Reading the interface between an antibody and Cgl0243

The target is Cgl0243/cg0297, a nucleoid-associated protein from Corynebacterium glutamicum.

Target sequence: MTQPDMSQILAQAQQMQAQLQAAQQEILATTVVGNAGNGLVTVTMAGNGEVSAVTVDPKVVDPEDVETLQDLLLGAFKDAHNKVANVAEEKMGPLSQGMGGLF

Starting antibody Fv: VH: QVQLVQSGGEVKKPGASVKVSCKASGYTFTDYIISWVRQAPGQGLEWMGWINPKNGETKYAQKVQGRVSMTIDTHTSTANMELRSLRSDDTAVYYCAKGGSLKDKFGSKLDLSVWGQGTTVTVSS VL: DVVMTQSPLSLPVTLGQPASISCRSSQSLQIGIYPDPLSWFQQRPGQSPRRLIYKASTRASGVPDRFSGSGSGTDFTLKISRVEAEDVGVYYCMQSLYFPVTFGGGTKVEIK

The two are predicted to dock like this:
């Protein structure tokens, strides 16, 4: 492919812009659930990182062992964060091939 | 210390070509994109394109597509930009700039972390 | 192309006082939890541009802490907490998410 004409270049640029906009919207519309302790603590997180819910199983609410609850909370937030990061990478992956791997 | 040193200024006639060189030092040359940016007198900044020094891949802004060639010499850590069929509105200062880390994601690789000193190109008849 | 609109175009400042420059993108630069690829550059008279801020709010190495960046999505701000004489120049924002890479029109900072 040595010399595409200007209309082909413009059409490709418009298609790439639309695909990027669609990926941005899909990422923002994503909701994930991070968890720790096989569901003892869960965090519901949107694709932009906003947290909308936290659940805690009463079994881990113990004033004599607050450190276990804190560890489970940290784990659930980290798990949610990793899940939304992976969604972004999945949605952007096809665009990276069209951008020379620069994404 | 990261540094980009560009070739000296040039005066050209319309229809001629110009080649601007940009020698990099102080970092691993193939790990960062090189971008070219120009600034017409009294005007703002206009991005022209990038080249990936690892594989020679380029992307050019539509306004200069077909008239520009960007190349890399990894042996000398030098990027070159050639602009052909010069017009008076190509009069500008031309900058090379080092990109962001290739480990960065989603547009941050195309940042402009360190700039060359600029090369003035004057196109007049 | 993504349009980057800076405000104000000219910013006369009093030494020692704060200054603020706005940059608005015609498209959102937000990509989930990843930093927005929005940078700020300073160009002193007669010099090449210098990066001040990248990833919207990260200060570049060697840049004084009186410079800060904030914002996300479409609206971004560069602040100078206390303007010094050496801060005279033109400031540009830049987005690098959408092709082609585009700059704002510039904000000229001058001492009044």
């Amino acid at each position: 492919m040595t010399q595409p004409d200007m209309s082909q270049i413009l059409a490709q640029a418009q298609q790439m812009q639309a695909q990027l906009q669609a990926a941005q919207q899909e990422i923002l519309a994503t909701t994930v659930v991070g968890n720790a302790g096989n569901g003892l603590v869960t965090v519901t997180m949107a694709g932009n990182g906003e947290v909308s819910a936290v659940t805690v199983d009463p079994k881990v609410v113990d004033p004599e062992d607050v450190e276990t609850l804190q560890d489970l909370l940290l784990g659930a937030f980290k798990d949610a964060h990793n899940k939304v990061a992976n969604v972004a990478e999945e949605k952007m992956g096809p665009l990276s091939q069209g951008m020379g791997g620069l994404f | 210390q990261v540094q980009l040193v560009q070739s000296g200024g040039e005066v050209k006639k319309p229809g001629a070509s110009v080649k601007v060189s940009c020698k990099a030092s102080g970092y691993t040359f193939t790990d960062y994109i090189i971008s070219w940016v120009r600034q017409a007198p009294g005007q703002g900044l206009e991005w022209m394109g990038w080249i990936n020094p690892k594989n020679g891949e380029t992307k050019y802004a539509q306004k200069v597509q077909g008239r520009v060639s960007m190349t890399i010499d990894t042996h000398t850590s030098t990027a070159n930009m050639e602009l052909r069929s010069l017009r008076s509105d190509d009069t500008a200062v031309y900058y090379c700039a080092k990109g962001g880390s290739l480990k960065d994601k989603f547009g941050s690789k195309l940042d402009l972390s360190v700039w060359g000193q600029g090369t003035t190109v004057t196109v007049s008849s | 192309d993504v349009v980057m609109t800076q405000s104000p175009l000219s910013l006369p400042v009093t030494l020692g006082q704060p200054a603020s420059i706005s940059c608005r993108s015609s498209q959102s630069l937000q990509i989930g939890i990843y930093p927005d690829p929005l940078s700020w550059f300073q160009q002193r008279p007669g010099q090449s541009p210098r990066r001040l801020i990248y990833k919207a709010s990260t200060r570049a190495s060697g840049v004084p802490d009186r410079f800060s960046g904030s914002g996300s999505g479409t609206d971004f701000t560069l602040k100078i907490s206390r303007v010094e004489a050496e801060d005279v120049g033109v400031y540009y924002c830049m987005q690098s998410l959408y092709f082609p890479v585009t700059f704002g029109g510039g904000t000229k900072v001058e001492i009044k």

The site spans two helical stretches of the target, around Q17 to Q24 and H81 to M92, and a glycine-rich tail ending in L102 and F103. At the start, the light chain mainly meets the helices, while the heavy chain reaches the tail and the helix before it.

Binder residues are marked heavy or light and numbered sequentially along each chain, rather than by an antibody scheme. Each mutant is compared with the parent sequence, the best design so far. All structures and outcomes are a model's computed view, not laboratory measurements.

What happens with heavy L110→G + light Y34→F + light T58→N?

Prediction: Binding is essentially unchanged, and the parent sequence stays. Light F34 gives up the tyrosine's hydrogen bond to target E89 but still lies against A85, A88 and E89, suggesting that the hydroxyl is dispensable. Heavy 110 only grazes target L102 either way, and light 58 makes no lasting contact.

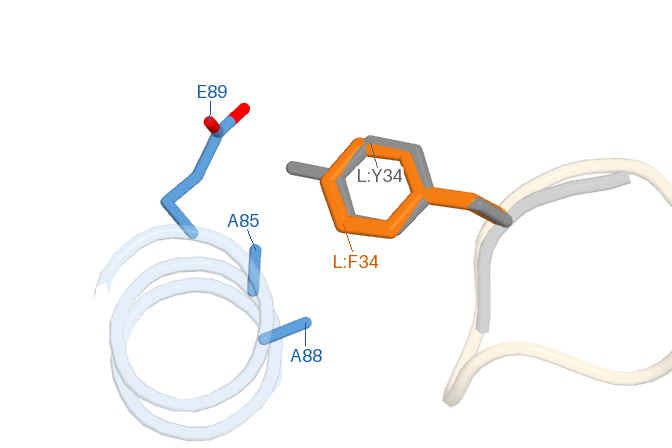
Light Y34→F beside target A85, A88 and E89, with the old side chain gray, the new one orange and target residues blue. Here and below, any dashes link polar atoms that lie close in one sampled model; the text counts only contacts that most of the models share.

How does heavy E57→I + heavy K105→G + light L29→Y fare?

Prediction: Binding is sharply reduced, and the model finds no reliable placement. Glycine cannot make the salt bridge from heavy K105 to target E89. That may contribute, but heavy E57 and light L29, which skimmed target G100 and Q24 respectively, change too.

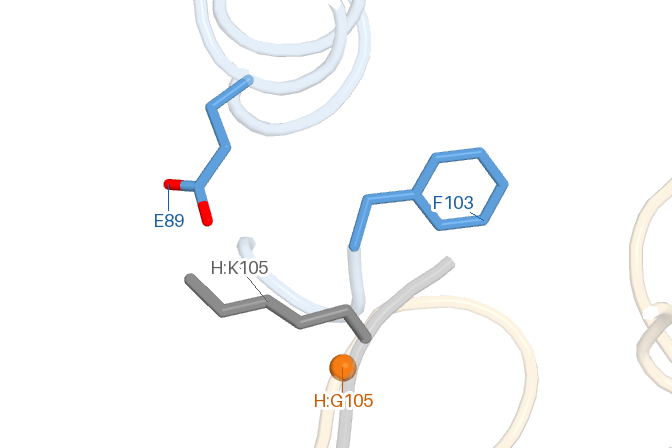
Heavy K105→G near target E89 and F103, with the mutant laid onto the parent's pose.

What does light L29→V + light G32→K do?

Prediction: Binding falls steeply, leaving the pose uncertain. Light L29 only brushed target Q24, while light G32 sat close to target I27, G47 and N48. Lysine may crowd that spot or resist a backbone bend that glycine allows.

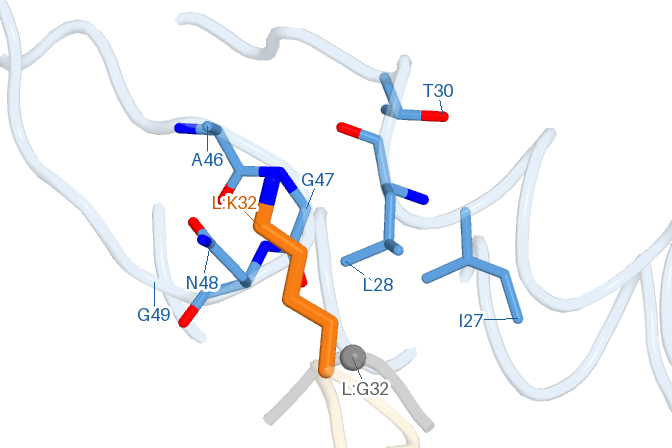
Light G32→K near target I27, G47 and N48, with the mutant laid onto the parent's pose.

What follows from heavy G107→S + light L29→I + light L97→A?

Prediction: Binding is greatly reduced, with no dependable complex. Alanine removes most of the light L97 side chain that rested on target L20. Serine may also stiffen the heavy loop where G107 passed target F103, though neither effect is isolated.

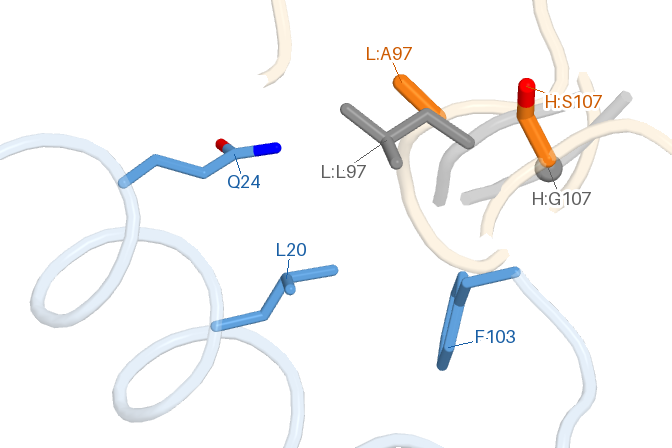
Light L97→A and heavy G107→S with target L20, Q24 and F103.

How about heavy K109→R + light I31→L + light L97→F?

Prediction: There is a large reduction in binding, and no trustworthy pose. Heavy K109 hydrogen-bonded to the backbone of target G101 and F103, while light I31 and L97 met target M92 and L20 respectively. Each swap keeps the side chain's general character, so shape may be the problem.

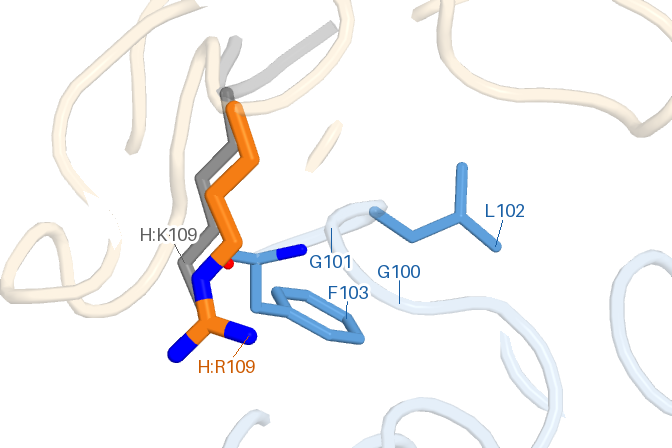
Heavy K109→R beside target G100, G101, L102 and F103.

What is the effect of heavy F106→P + light G32→E?

Prediction: Binding is much reduced, and the placement becomes unclear. Heavy F106 lay against target A88, E89, M92 and F103, and proline both removes its aromatic ring and constrains the loop. Light G32 again takes a charged side chain, so crowding could be a shared cause.

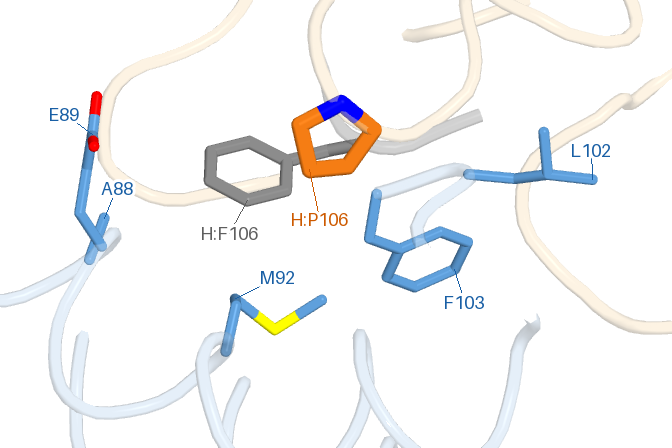
Heavy F106→P near target A88, E89, M92 and F103, with the mutant laid onto the parent's pose.

Where does heavy F106→W + light Y34→V lead?

Prediction: Binding drops heavily, with no convincing pose. Both original residues touched target A88 and E89. Tryptophan may be too bulky there, or valine too short to cover the helix as tyrosine and phenylalanine do.

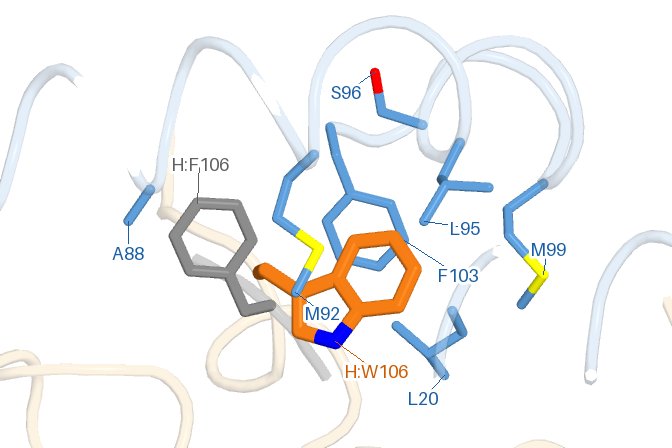
Heavy F106→W with target residues including A88, M92 and F103.

What comes of light I33→W + light Y98→N?

Prediction: Binding is strongly reduced, and the model cannot settle on a complex. Light I33 fitted against target H81, V84 and A85, where tryptophan may lack room. Asparagine is too small to match light Y98, which spanned target Q17, L20, Q21 and Q24 and hydrogen-bonded to Q24.

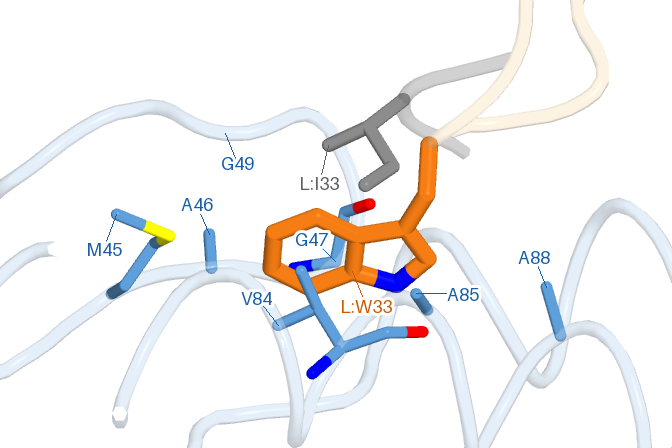
Light I33→W near target G47, V84 and A85, with the mutant laid onto the parent's pose.

How does the model judge heavy K59→R + heavy F106→T + light Y98→A?

Prediction: Binding is reduced. Heavy R59 gains hydrogen bonds to the backbone of target Q97 and G98, but heavy T106 holds no lasting contact. Light A98 only skims target L20 and M99, and light Q27 loses its hydrogen bond to target Q21. New contacts, including light I31 and Y34 against target F103, apparently fail to compensate.

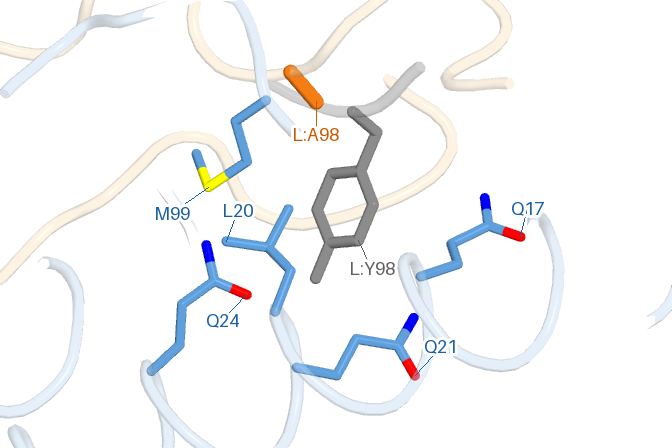
Light Y98→A with target Q17, L20, Q21, Q24 and M99.

What happens with heavy T58→S + heavy K103→D + light I33→V?

Prediction: Binding is improved, and this mutant becomes the parent sequence. The smaller light V33 still meets target H81, V84 and A85, and light Y34 now also leans on target E89. Neither heavy position has a stable target contact before or after, so the contacts explain little of the gain.

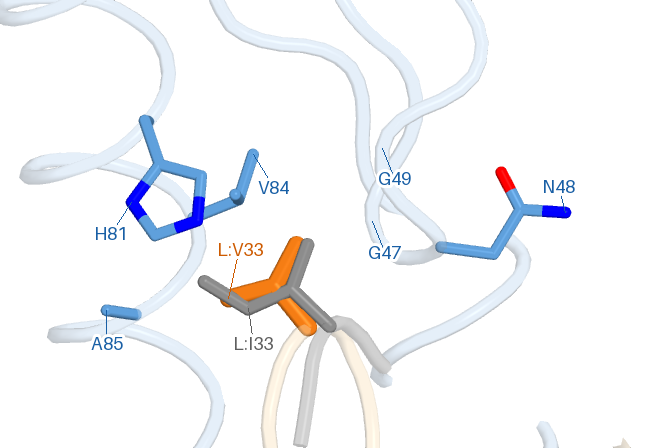
Light I33→V among target N48, H81, V84 and A85.

What does heavy W50→F + heavy G107→L + heavy L110→K do?

Prediction: Binding is sharply reduced. Heavy W50 rested on target L102, whereas the smaller F50 merely brushes target G100 and G101. Heavy K110 gains packing and a backbone hydrogen bond with target L102, but heavy K109 loses its own packing there, and heavy L107 still only grazes target F103. The tail may be less well cradled overall.

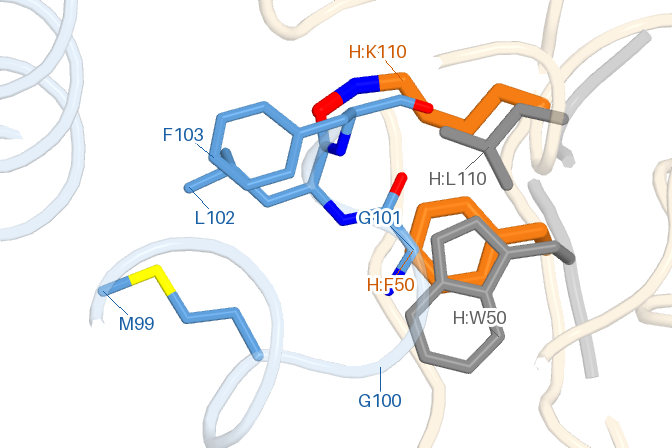
Heavy L110→K and heavy W50→F beside target M99 through F103.

How does heavy E57→S + heavy F106→V + heavy K109→V fare?

Prediction: A large reduction in binding comes with no reliable pose. Valine cannot supply the side-chain hydrogen bond from heavy K109 to the backbone of target G101. The ring of heavy F106, which met target E89, M92 and F103, also goes, so the cause remains open.

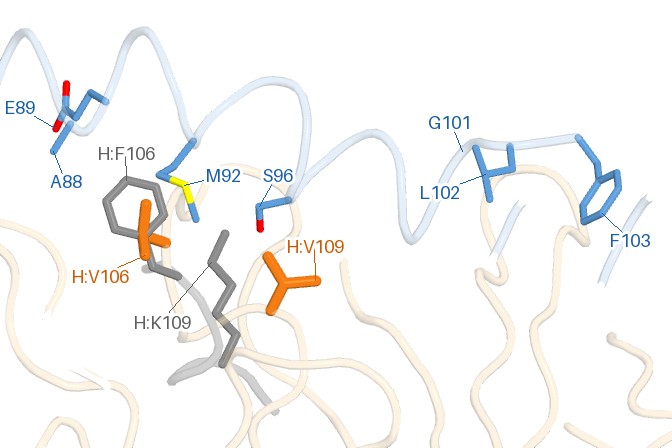
Heavy F106→V and heavy K109→V with target E89, M92, G101, L102 and F103.

What is the effect of heavy D104→E + heavy L110→V + light Y34→L?

Prediction: Binding is improved, and all three mutations enter the parent sequence. Light L34 covers target A85, A88 and E89 without the tyrosine's hydrogen bond. Heavy V110 settles against target F103, while heavy E104 has no lasting contact. Heavy I33, W50 and N52 now gather around target M99, and this nonpolar packing may outweigh the lost salt bridge between heavy K105 and target E89.

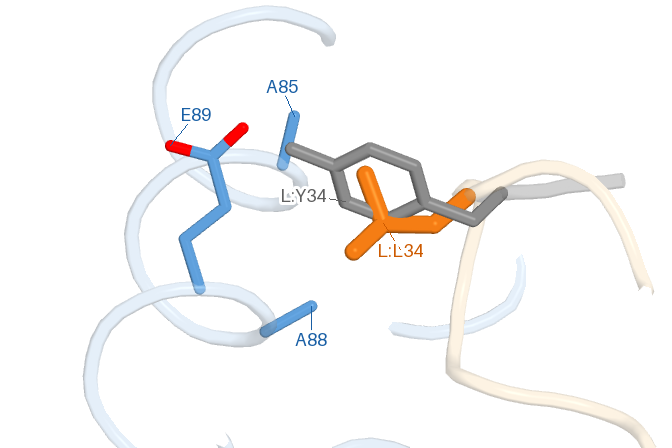
Light Y34→L beside target A85, A88 and E89.

What follows from heavy E57→A + light V33→I + light Y98→L?

Prediction: Binding is greatly reduced, and the pose shifts. Heavy A57 loses the glutamate's contact with target M99, and light I33 lacks valine's contact with target N48. Light L98 keeps only target L20, giving up Q17, Q21 and the hydrogen bond to Q24. Light Q27 again lets go of target Q21, suggesting that the tyrosine helps align this face.

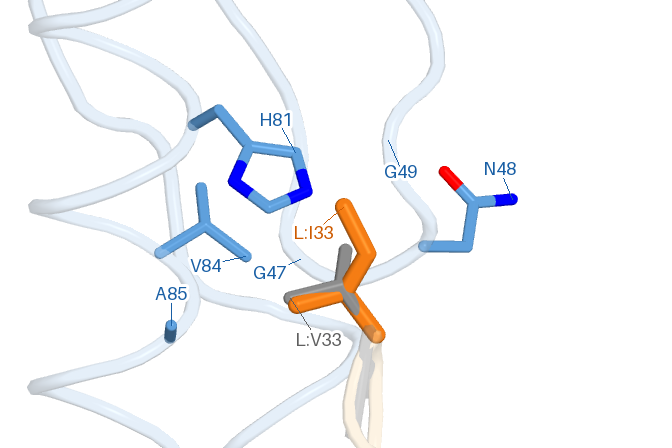
Light V33→I among target N48, H81, V84 and A85.

What comes of heavy F106→T + light L29→Q?

Prediction: Binding is improved, and both mutations are kept. Heavy T106 only skims target E89 and F103, where phenylalanine pressed on E89 and M92. Light 29 still just brushes target Q24. The gains lie elsewhere: heavy W50 hydrogen-bonds to the backbone of target M99, and heavy K59 meets target M99 and G100. The smaller threonine may let the tail reseat. It also appeared in a weaker mutant, but on an earlier parent and alongside the loss of light Y98.

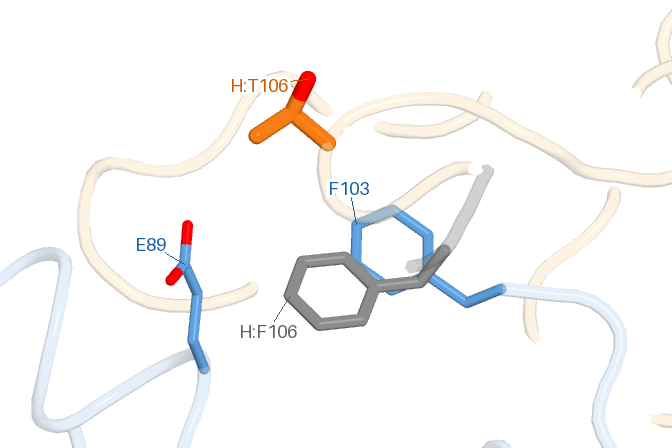
Heavy F106→T near target E89 and F103, with the old binder laid onto the new pose.

This last mutant is the best overall, with a confidently modelled interface and predicted binding far above the start. It carries heavy T58→S + K103→D + D104→E + F106→T + L110→V and light L29→Q + I33→V + Y34→L.

Final sequence: VH: QVQLVQSGGEVKKPGASVKVSCKASGYTFTDYIISWVRQAPGQGLEWMGWINPKNGESKYAQKVQGRVSMTIDTHTSTANMELRSLRSDDTAVYYCAKGGSLDEKTGSKVDLSVWGQGTTVTVSS VL: DVVMTQSPLSLPVTLGQPASISCRSSQSQQIGVLPDPLSWFQQRPGQSPRRLIYKASTRASGVPDRFSGSGSGTDFTLKISRVEAEDVGVYYCMQSLYFPVTFGGGTKVEIK

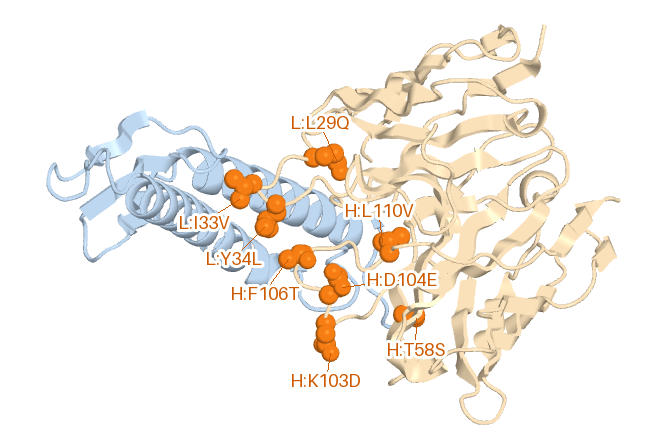
The whole final complex, with the target pale blue, the binder pale orange and side chains that differ from the start as orange spheres.

Against this target, the predictions favor holding both helices and the tail. On the target's Q17 to Q24 face, they favor tyrosine at light 98 for broad packing and a hydrogen bond, supported by hydrogen bonds from light Q27 and the backbone of light S28 and Q30. The target's H81 to M92 stretch suits modest aliphatic side chains, namely light I31, V33 and L34, and polar bonds to target E89 appear optional.

The target's M99, L102 and F103 favor a largely nonpolar cradle, including heavy I33, W50 and V110 and light L97 and F99. Heavy W50 and K109 also donate hydrogen bonds to the exposed target backbone, while heavy 106 can be as small as threonine.

The predictions argue against charged side chains at light G32, great bulk at light 33, and replacing light Y98, light L97, heavy W50, heavy E57, heavy G107 or heavy K109. Every mutant combines several changes, so these cautions about single positions remain inferences.